Engineer: An arginine lies among the hydrophobic residues of this site, offering both a charged tip and a long carbon stem. The target is lipid A biosynthesis lauroyl acyltransferase from a Gammaproteobacteria bacterium, possibly just one domain, and the binder is a 65-residue minibinder.

Target: MIEVAIAWHRDPEEFRDRVTTEGLENLDAALAQGKGVLLLCAHFTTLEFGGFLFNLFYKMDVTYRSNKNPLFDAAMFNGRVRHYPAVHDRKDIRSVMRSLKQGHILWYAPDQDYGAKHSVFVPFFGNQAATITATSRFAGINDSAVVFYSHYRNEDNSGYHLHFSPALENYPTGDQKQDAITINRMVEEAIRKQPDQYLWLHKRFKTQATDKSARPY

Starting binder: SERLRETAQEVKNFAIMLILYAMQFAMSVDDGDEEDTKYYFSEVIDTSQELIDAIEEFISVAEAQ

The predicted pose of the binder on its target:
């Protein structure tokens, strides 16, 4: 919560000397193509602060999803508009597509369960998990580059480490199941670096891979 | 040509947007969310027209090549 409050009210430049990066040149190369960047992340405990620190290097467009608590939604929206040039309602696919067509970086989290109708079941840490197919569809918009961004709190609390994968090659493949396997492997790799920082309480497995697509809850 | 590739990409972009809106429409119907259902249906209709327009532009450019 303190990191979220800092992200909503502080200047990321205050933290520059506490941030290290690995692979930032991968993002630089992706941007140089001028075709939009789908910047993937996973739900780590540092999620909001990782987005805040990203502003040290580039600006990115983000999405928000309505919360049942209107006051919390207003606070989250207002905190994000301070640092991001575009904050899209997640329902507004048109404005999301426009960001990618303009060559912008779009921050996107593929590690949520969206139910069987819009997912395929592929391995995640050895178990079948519902994995959304939207990631490969968004990557097709304007032939956007796909880069995985992970953000970690240092174990000694000295600062933060930001990691950027090479842009995916030959993605999407046209095979939605294979594309989902690829994304899950990237998420697994990021989690394995600091598994205690991932939000395991996120209901990643609530939709089962049975014929009836029963939810495990 | 570059223009032909640009128009082909626009067709692809609107086709993807239509698929995504259609998926959201189907989910909102299943959830019984009347407000979202109306919103996504409107976007499906608008995007369908935009896709048609993009296809017509692609054909026009292809015929001029």
């Amino acid at each position: 919560m303190i990191e979220v409050a800092i992200a909503w009210h502080r200047d990321p430049e205050e933290f520059r000397d506490r941030v290290t990066t690995e692979g930032l040149e991968n993002l630089d190369a992706a941007l140089a193509q001028g075709k939009g960047v789908l910047l993937l992340c996973a739900h780590f405990t540092t999620l909001e602060f990782g987005g805040f620190l990203f502003n040290l290097f580039y600006k990115m467009d983000v999405t928000y999803r309505s919360n049942k608590n209107p006051l919390f939604d207003a606070a989250m929206f207002n905190g994000r508009v301070r640092h991001y040039p575009a904050v899209h309602d997640r329902k507004d696919i048109r404005s999301v597509m426009r960001s990618l067509k303009q060559g912008h970086i779009l921050w996107y989290a593929p590690d949520q369960d969206y139910g069987a109708k819009h997912s395929v079941f592929v391995p995640f840490f050895g178990n079948q998990a519902a994995t959304i197919t939207a990631t490969s569809r968004f990557a097709g918009i304007n032939d956007s580059a796909v880069v995985f961004y992970s953000h970690y709190r240092n174990e000694d609390n000295s600062g933060y480490h930001l990691h950027f994968s090479p842009a995916l090659e030959n993605y999407p493949t046209g095979d939605q199941k294979q594309d989902a396997i690829t994304i899950n492997r990237m998420v697994e790799e990021a989690i394995r670096k600091q598994p205690d920082q991932y939000l395991w309480l996120h209901k990643r497995f609530k939709t089962q891979a049975t014929d009836k697509s029963a939810r495990p809850y | 040509s570059e223009r032909l590739r640009e128009t082909a990409q626009e067709v692809k972009n609107f086709a993807i947007m239509l698929i995504l809106y259609a998926m959201q429409f189907a989910m909102s119907v299943d959830d019984g969310d009347e407000e979202d259902t109306k919103y996504y249906f409107s976007e499906v209709i608008d995007t369908s027209q935009e896709l048609i327009d993009a296809i017509e532009e692609f054909i026009s450019v292809a015929e001029a090549q």

Analyst: The structures are models, so every effect on binding is a prediction rather than a measurement. That arginine is the target's R137. The binder's first helix lies across it, the hydrophobic I93, M97 and F138, and a loop running from G140 to D143. The second helix faces the target's K91 and R94.

Engineer: Could E63→K give the binder a tighter hold on the target?

Analyst: Yes, a tighter hold is predicted. Position 63 sits near the end of the binder's second helix, where neither side chain makes lasting contact with the target, so the contacts don't explain the gain. The variant becomes the incumbent, the best design so far and the base for further edits.

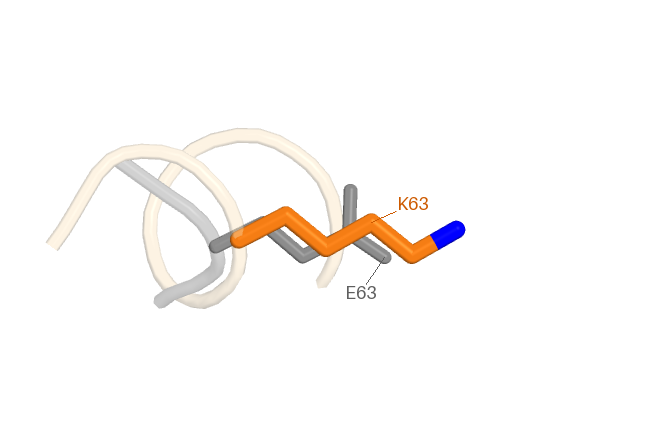
E63→K, with no target residue near enough to draw; close-ups show the old side chain in gray, the new in orange and target residues in blue. Here and below, any dashes link polar atoms that lie close in one sampled model; the text follows the consensus of the predictions, so the two can differ.

Engineer: Categorise Y21→I: affinity-enhancing, affinity-reducing or affinity-neutral.

Analyst: Affinity-reducing, by prediction. The binder's Y21, on the first helix, rests against the target's I93 and hydrogen-bonds to the backbone of I93 and R94. Isoleucine still reaches I93 but cannot form those bonds. The binder's M17 also loses I93, and its Y39 loses the target's K91. Tyrosine stays.

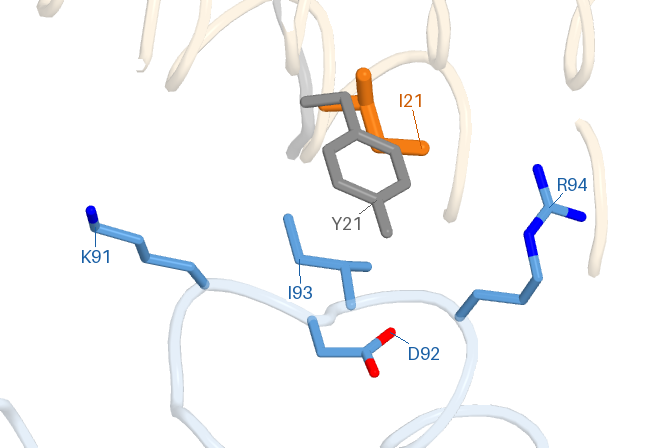
Y21→I beside the target's K91, D92, I93 and R94.

Engineer: Would F14→V/Y21→N/D30→E be a gain or a loss for binding?

Analyst: A predicted loss. All three sit on the first helix. Valine gives up the contact F14 has with the target's M97. Asparagine only grazes I93, without tyrosine's backbone bonds, and glutamate merely brushes the target's K117, where D30 forms a salt bridge. The binder's Y40 gains a bond to the K91 backbone as Y39 loses its own. No single edit can be blamed, and none is kept.

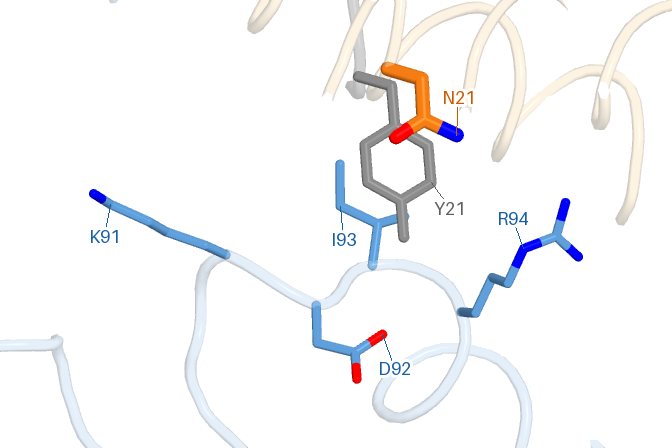
Y21→N beside the target's K91, D92, I93 and R94.

Engineer: Is the Y21→F variant an upgrade or a downgrade?

Analyst: A downgrade in the model. Phenylalanine removes only the hydroxyl: the ring still meets the target's I93 and the other contacts hold, but the backbone hydrogen bonds vanish. That suggests the hydroxyl itself matters, pairing with backbone groups that a bare ring cannot satisfy.

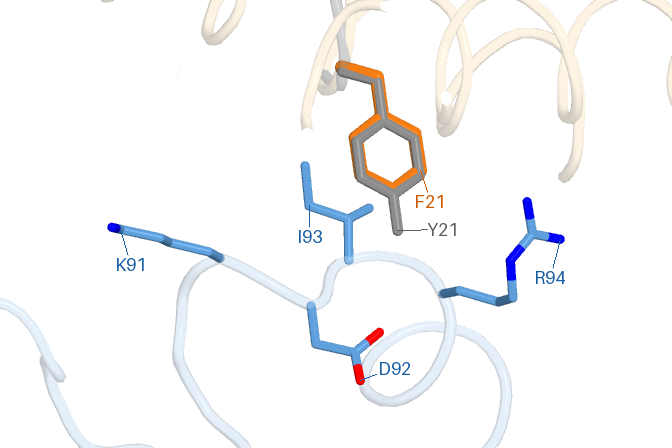
Y21→F near the target's I93 and R94.

Engineer: Should I expect Q9→M to boost binding?

Analyst: Yes, a boost is likely. Early in the binder's first helix, Q9 touches the target's N142. Methionine lies against both N142 and D143, although the binder's K12 slips off G140. A flexible, nonpolar chain may cover this loop at less cost in shed water than an amide. M9 joins K63 in the incumbent.

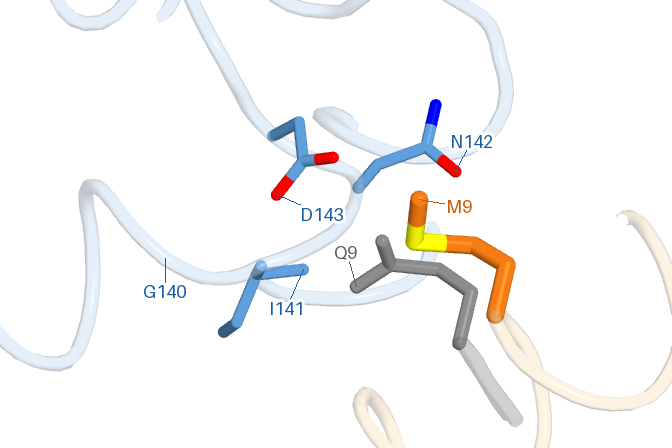
Q9→M against the target's loop from G140 to D143.

Engineer: In what direction, if any, would N13→D move binding?

Analyst: Downward, the model says. The binder's N13, a turn along from M9, hydrogen-bonds to the backbone of the target's N142. Aspartate keeps a bond there, touches I141 and adds a salt bridge to K101. But the binder's M9 loses N142 and its M17 loses I93, so the new charge pair may come at the expense of the helix's fit. N13 stays.

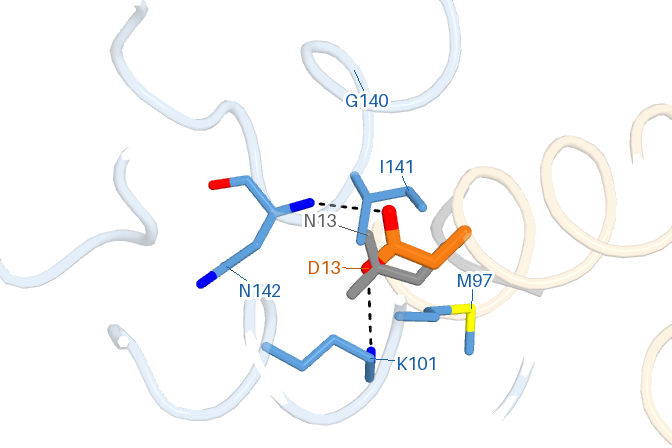
N13→D with the target's K101, I141 and N142.

Engineer: Could Y21→W tighten the binder's hold?

Analyst: No, the predicted hold is looser. Tryptophan keeps the contact with the target's I93 but misses the backbone bonds, and the binder's Y39 lets go of K91. The binder's T47 gains a hydrogen bond to R94, apparently too little compensation. Like the other replacements, the bigger ring fails to supply what tyrosine's hydroxyl does.

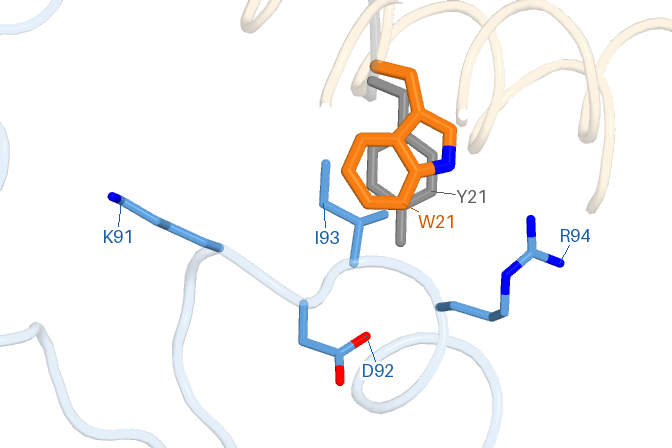
Y21→W beside the target's K91, I93 and R94.

Engineer: How would you categorise M9→Q/L20→Y/Y39→R?

Analyst: Strongly affinity-reducing in the prediction. The variant has no reliable placement on the target, so its contacts can't be read. It undoes the methionine gain, puts a bulky polar ring where L20 nestles among the target's I93, R137 and F138, and replaces Y39, which bonds to the K91 backbone, with a positive charge near that lysine. Any of these could contribute, and all are dropped.

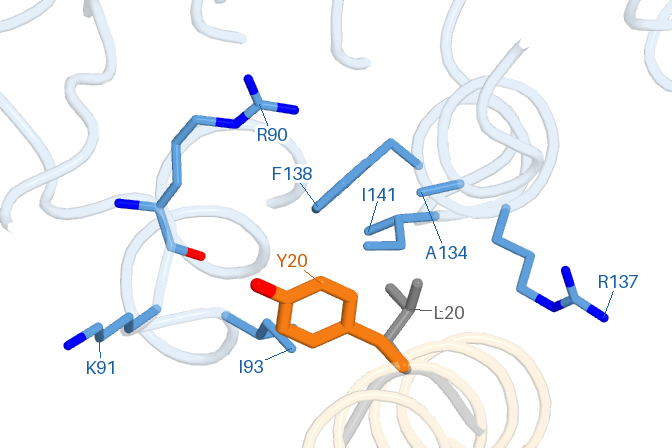
L20→Y, with the variant laid onto the earlier design's pose, among the target's I93, A134, R137 and F138.

Engineer: Would M9→K be a gain or a loss?

Analyst: A computed loss. Lysine touches the target's N142 and hydrogen-bonds to it, but gives up methionine's contact with D143 and forms no salt bridge with that acid. Glutamine also reaches only N142, so covering both loop residues seems to count for more than polarity. M9 stays.

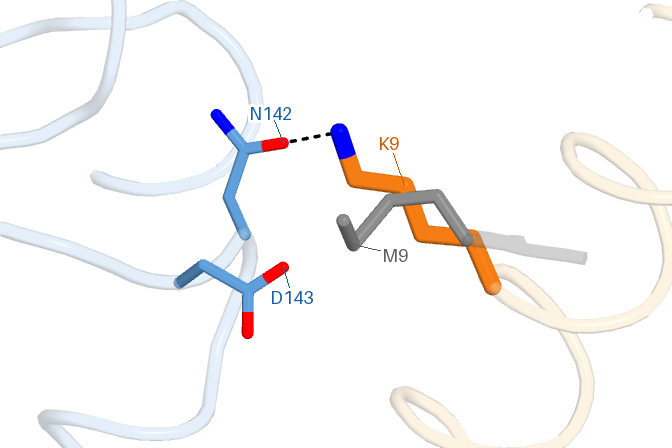
M9→K beside the target's N142 and D143.

Engineer: Is E50→F an upgrade or a downgrade for binding?

Analyst: A large predicted downgrade. E50, on the binder's second helix, forms a salt bridge with the target's R94. Phenylalanine cannot balance that charge, and the model no longer settles on a trustworthy binding arrangement. The charge pair probably helps locate this helix, so glutamate remains.

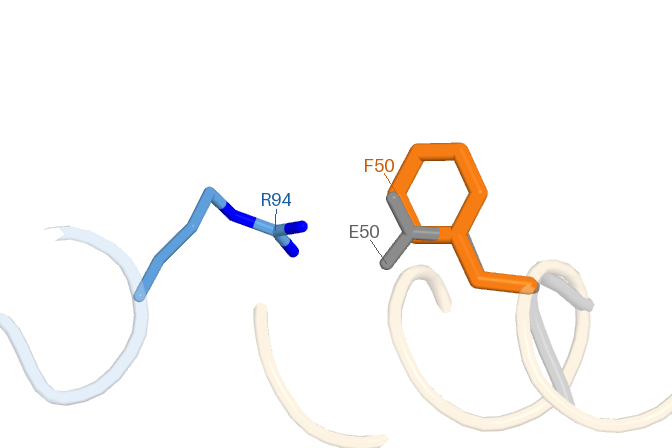
E50→F, with the variant laid onto the earlier design's pose, near the target's R94.

Engineer: Should I expect a boost from K12→Y?

Analyst: No, expect a steep decline. K12, on the binder's first helix, pairs with the target's D143. Tyrosine trades that salt bridge for contact with G140, while the binder's M9 loses D143 and its I16 loses G140. New contacts, from the binder's M23 to H118 and T47 to R94, don't rescue it. The ring plausibly disturbs the fit along the loop as well as removing a useful charge.

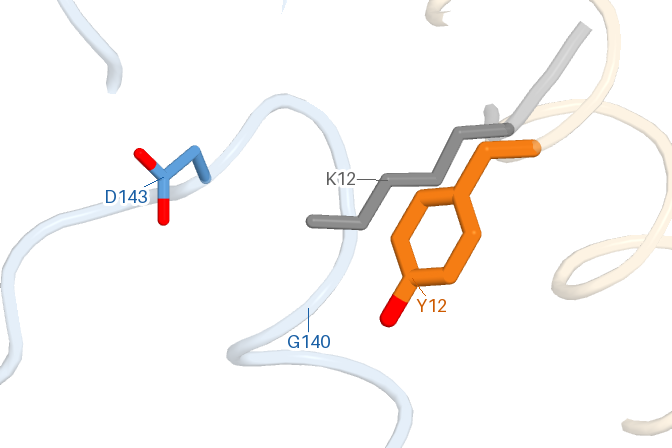
K12→Y beside the target's G140 and D143.

Engineer: Which way, if any, would L20→Y/M27→S/Y40→W move binding?

Analyst: Sharply downward in the prediction, with a placement too uncertain to give contacts. In the incumbent, L20 fills the patch by the target's I93 and F138, M27 lies against H118, and Y40 flanks K91. Both variants containing Y20 fare badly, which makes crowding there a suspect, but neither isolates it. The incumbent stands.

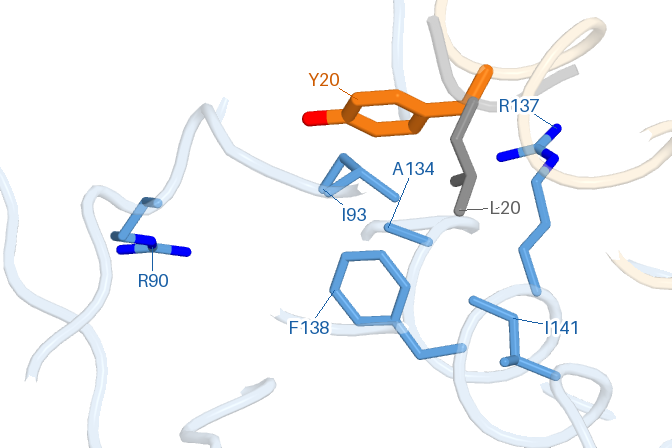
L20→Y among the target's I93, A134, R137 and F138.

Engineer: Could N13→T give a tighter hold?

Analyst: No, a much looser one is predicted. Threonine hydrogen-bonds to the target's K101 and the backbone of I141, abandoning asparagine's bond to the N142 backbone. The binder's M9 comes away from N142 and D143, and its F14 from M97. The short, branched side chain seems to find new partners only by unseating its neighbours.

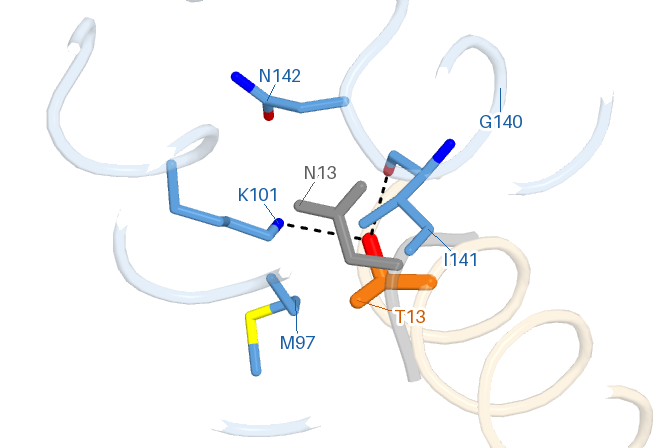
N13→T with the target's M97, K101, I141 and N142.

Engineer: Is F14→L affinity-enhancing, affinity-reducing or affinity-neutral?

Analyst: About affinity-neutral, as modelled. Leucine makes only glancing contact with the target's M97, where phenylalanine rests against it. Meanwhile the binder's N13 picks up I141 and its T47 bonds to R94. Either the ring contributes modestly or those gains offset its loss. The incumbent keeps F14.

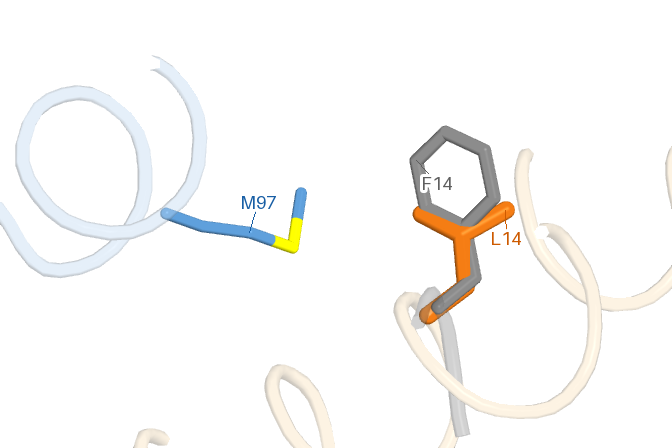
F14→L next to the target's M97.

Engineer: Would I19→V be a gain or a loss?

Analyst: Neither one, by prediction. Both side chains lie against the target's R137 from the middle of the binder's first helix, and nothing else shifts. Isoleucine's extra carbon appears to add little, but with no gain from valine, I19 stays.

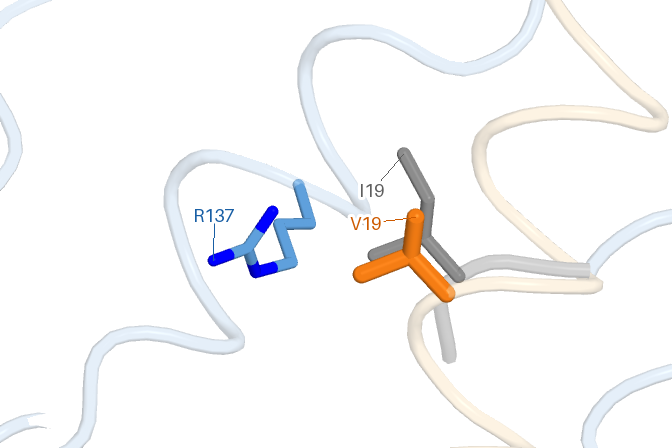
I19→V next to the target's R137.

Engineer: Is the N13→H variant an upgrade or a downgrade?

Analyst: A large downgrade in the model. Histidine leans on the target's K101 and I141 but loses the N142 backbone bond. As with threonine, the binder's M9 and F14 lose their partners, despite new contacts elsewhere. Every replacement here pulls M9 off N142, and aspartate, which matches asparagine's shape and keeps a bond to that backbone, suffers least. That points to a need for precise geometry.

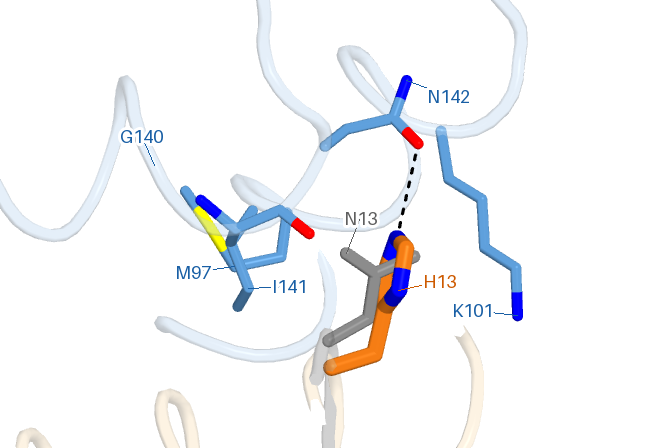
N13→H with the target's M97, K101, I141 and N142.

Engineer: Should I expect F14→Y/M17→L/M23→E to boost binding?

Analyst: Yes, a boost is predicted. Along the binder's first helix, Y14 keeps the contact with the target's M97, and L17 meets I93, R94 and M97 as methionine does. Where M23 simply lies against R137, glutamate forms a salt bridge with it, and the binder's T47 gains its bond to R94. The new charge pair is an appealing explanation, but the edits arrive together, so none can claim the credit. All three enter the incumbent.

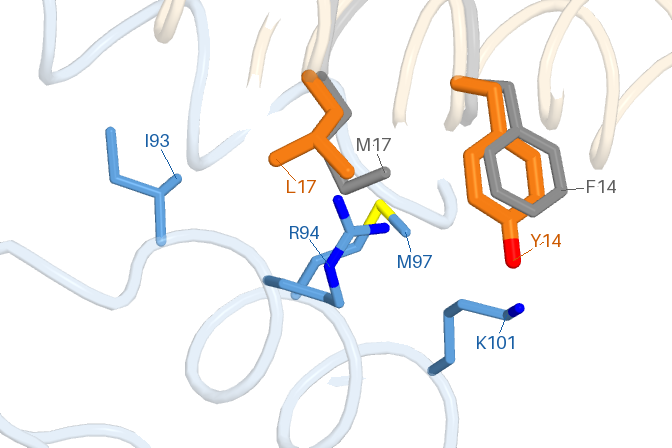
M17→L and F14→Y beside the target's I93, R94, M97 and K101.

Engineer: Which design is best overall?

Analyst: That one, carrying Q9→M/F14→Y/M17→L/M23→E/E63→K. It is predicted to bind far better than the start, with a confidently modelled interface.

Final binder: SERLRETAMEVKNYAILLILYAEQFAMSVDDGDEEDTKYYFSEVIDTSQELIDAIEEFISVAKAQ

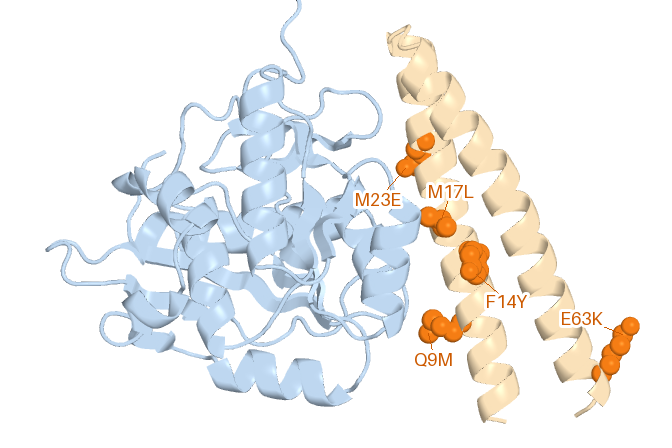
The whole final complex, with the target in pale blue, the binder in pale orange and side chains that differ from the start as orange spheres.

Engineer: What does this target want from a binder?

Analyst: The predictions favor a hydrophobic helical face bordered by well-placed polar groups. The binder's I16, L17, I19 and L20 cover the target's I93, M97, R137, F138 and I141. Position 21 needs tyrosine for the backbone of I93 and R94, and position 13 needs asparagine for that of N142. Methionine suits position 9, spanning N142 and D143, while position 19 tolerates valine and position 14 leucine.

Around that face, the models favor opposite charges, most clearly the binder's K12 against D143 and E50 against R94. The best design also pairs its E10 with K101, E23 with R137, D30 with K117, D36 with K91 and E43 with R94, though none of those is tested alone. Avoid aromatic rings in place of K12 or E50, treat extra bulk at position 20 with caution, and distrust a new hydrogen bond or salt bridge that costs neighbouring residues their fit.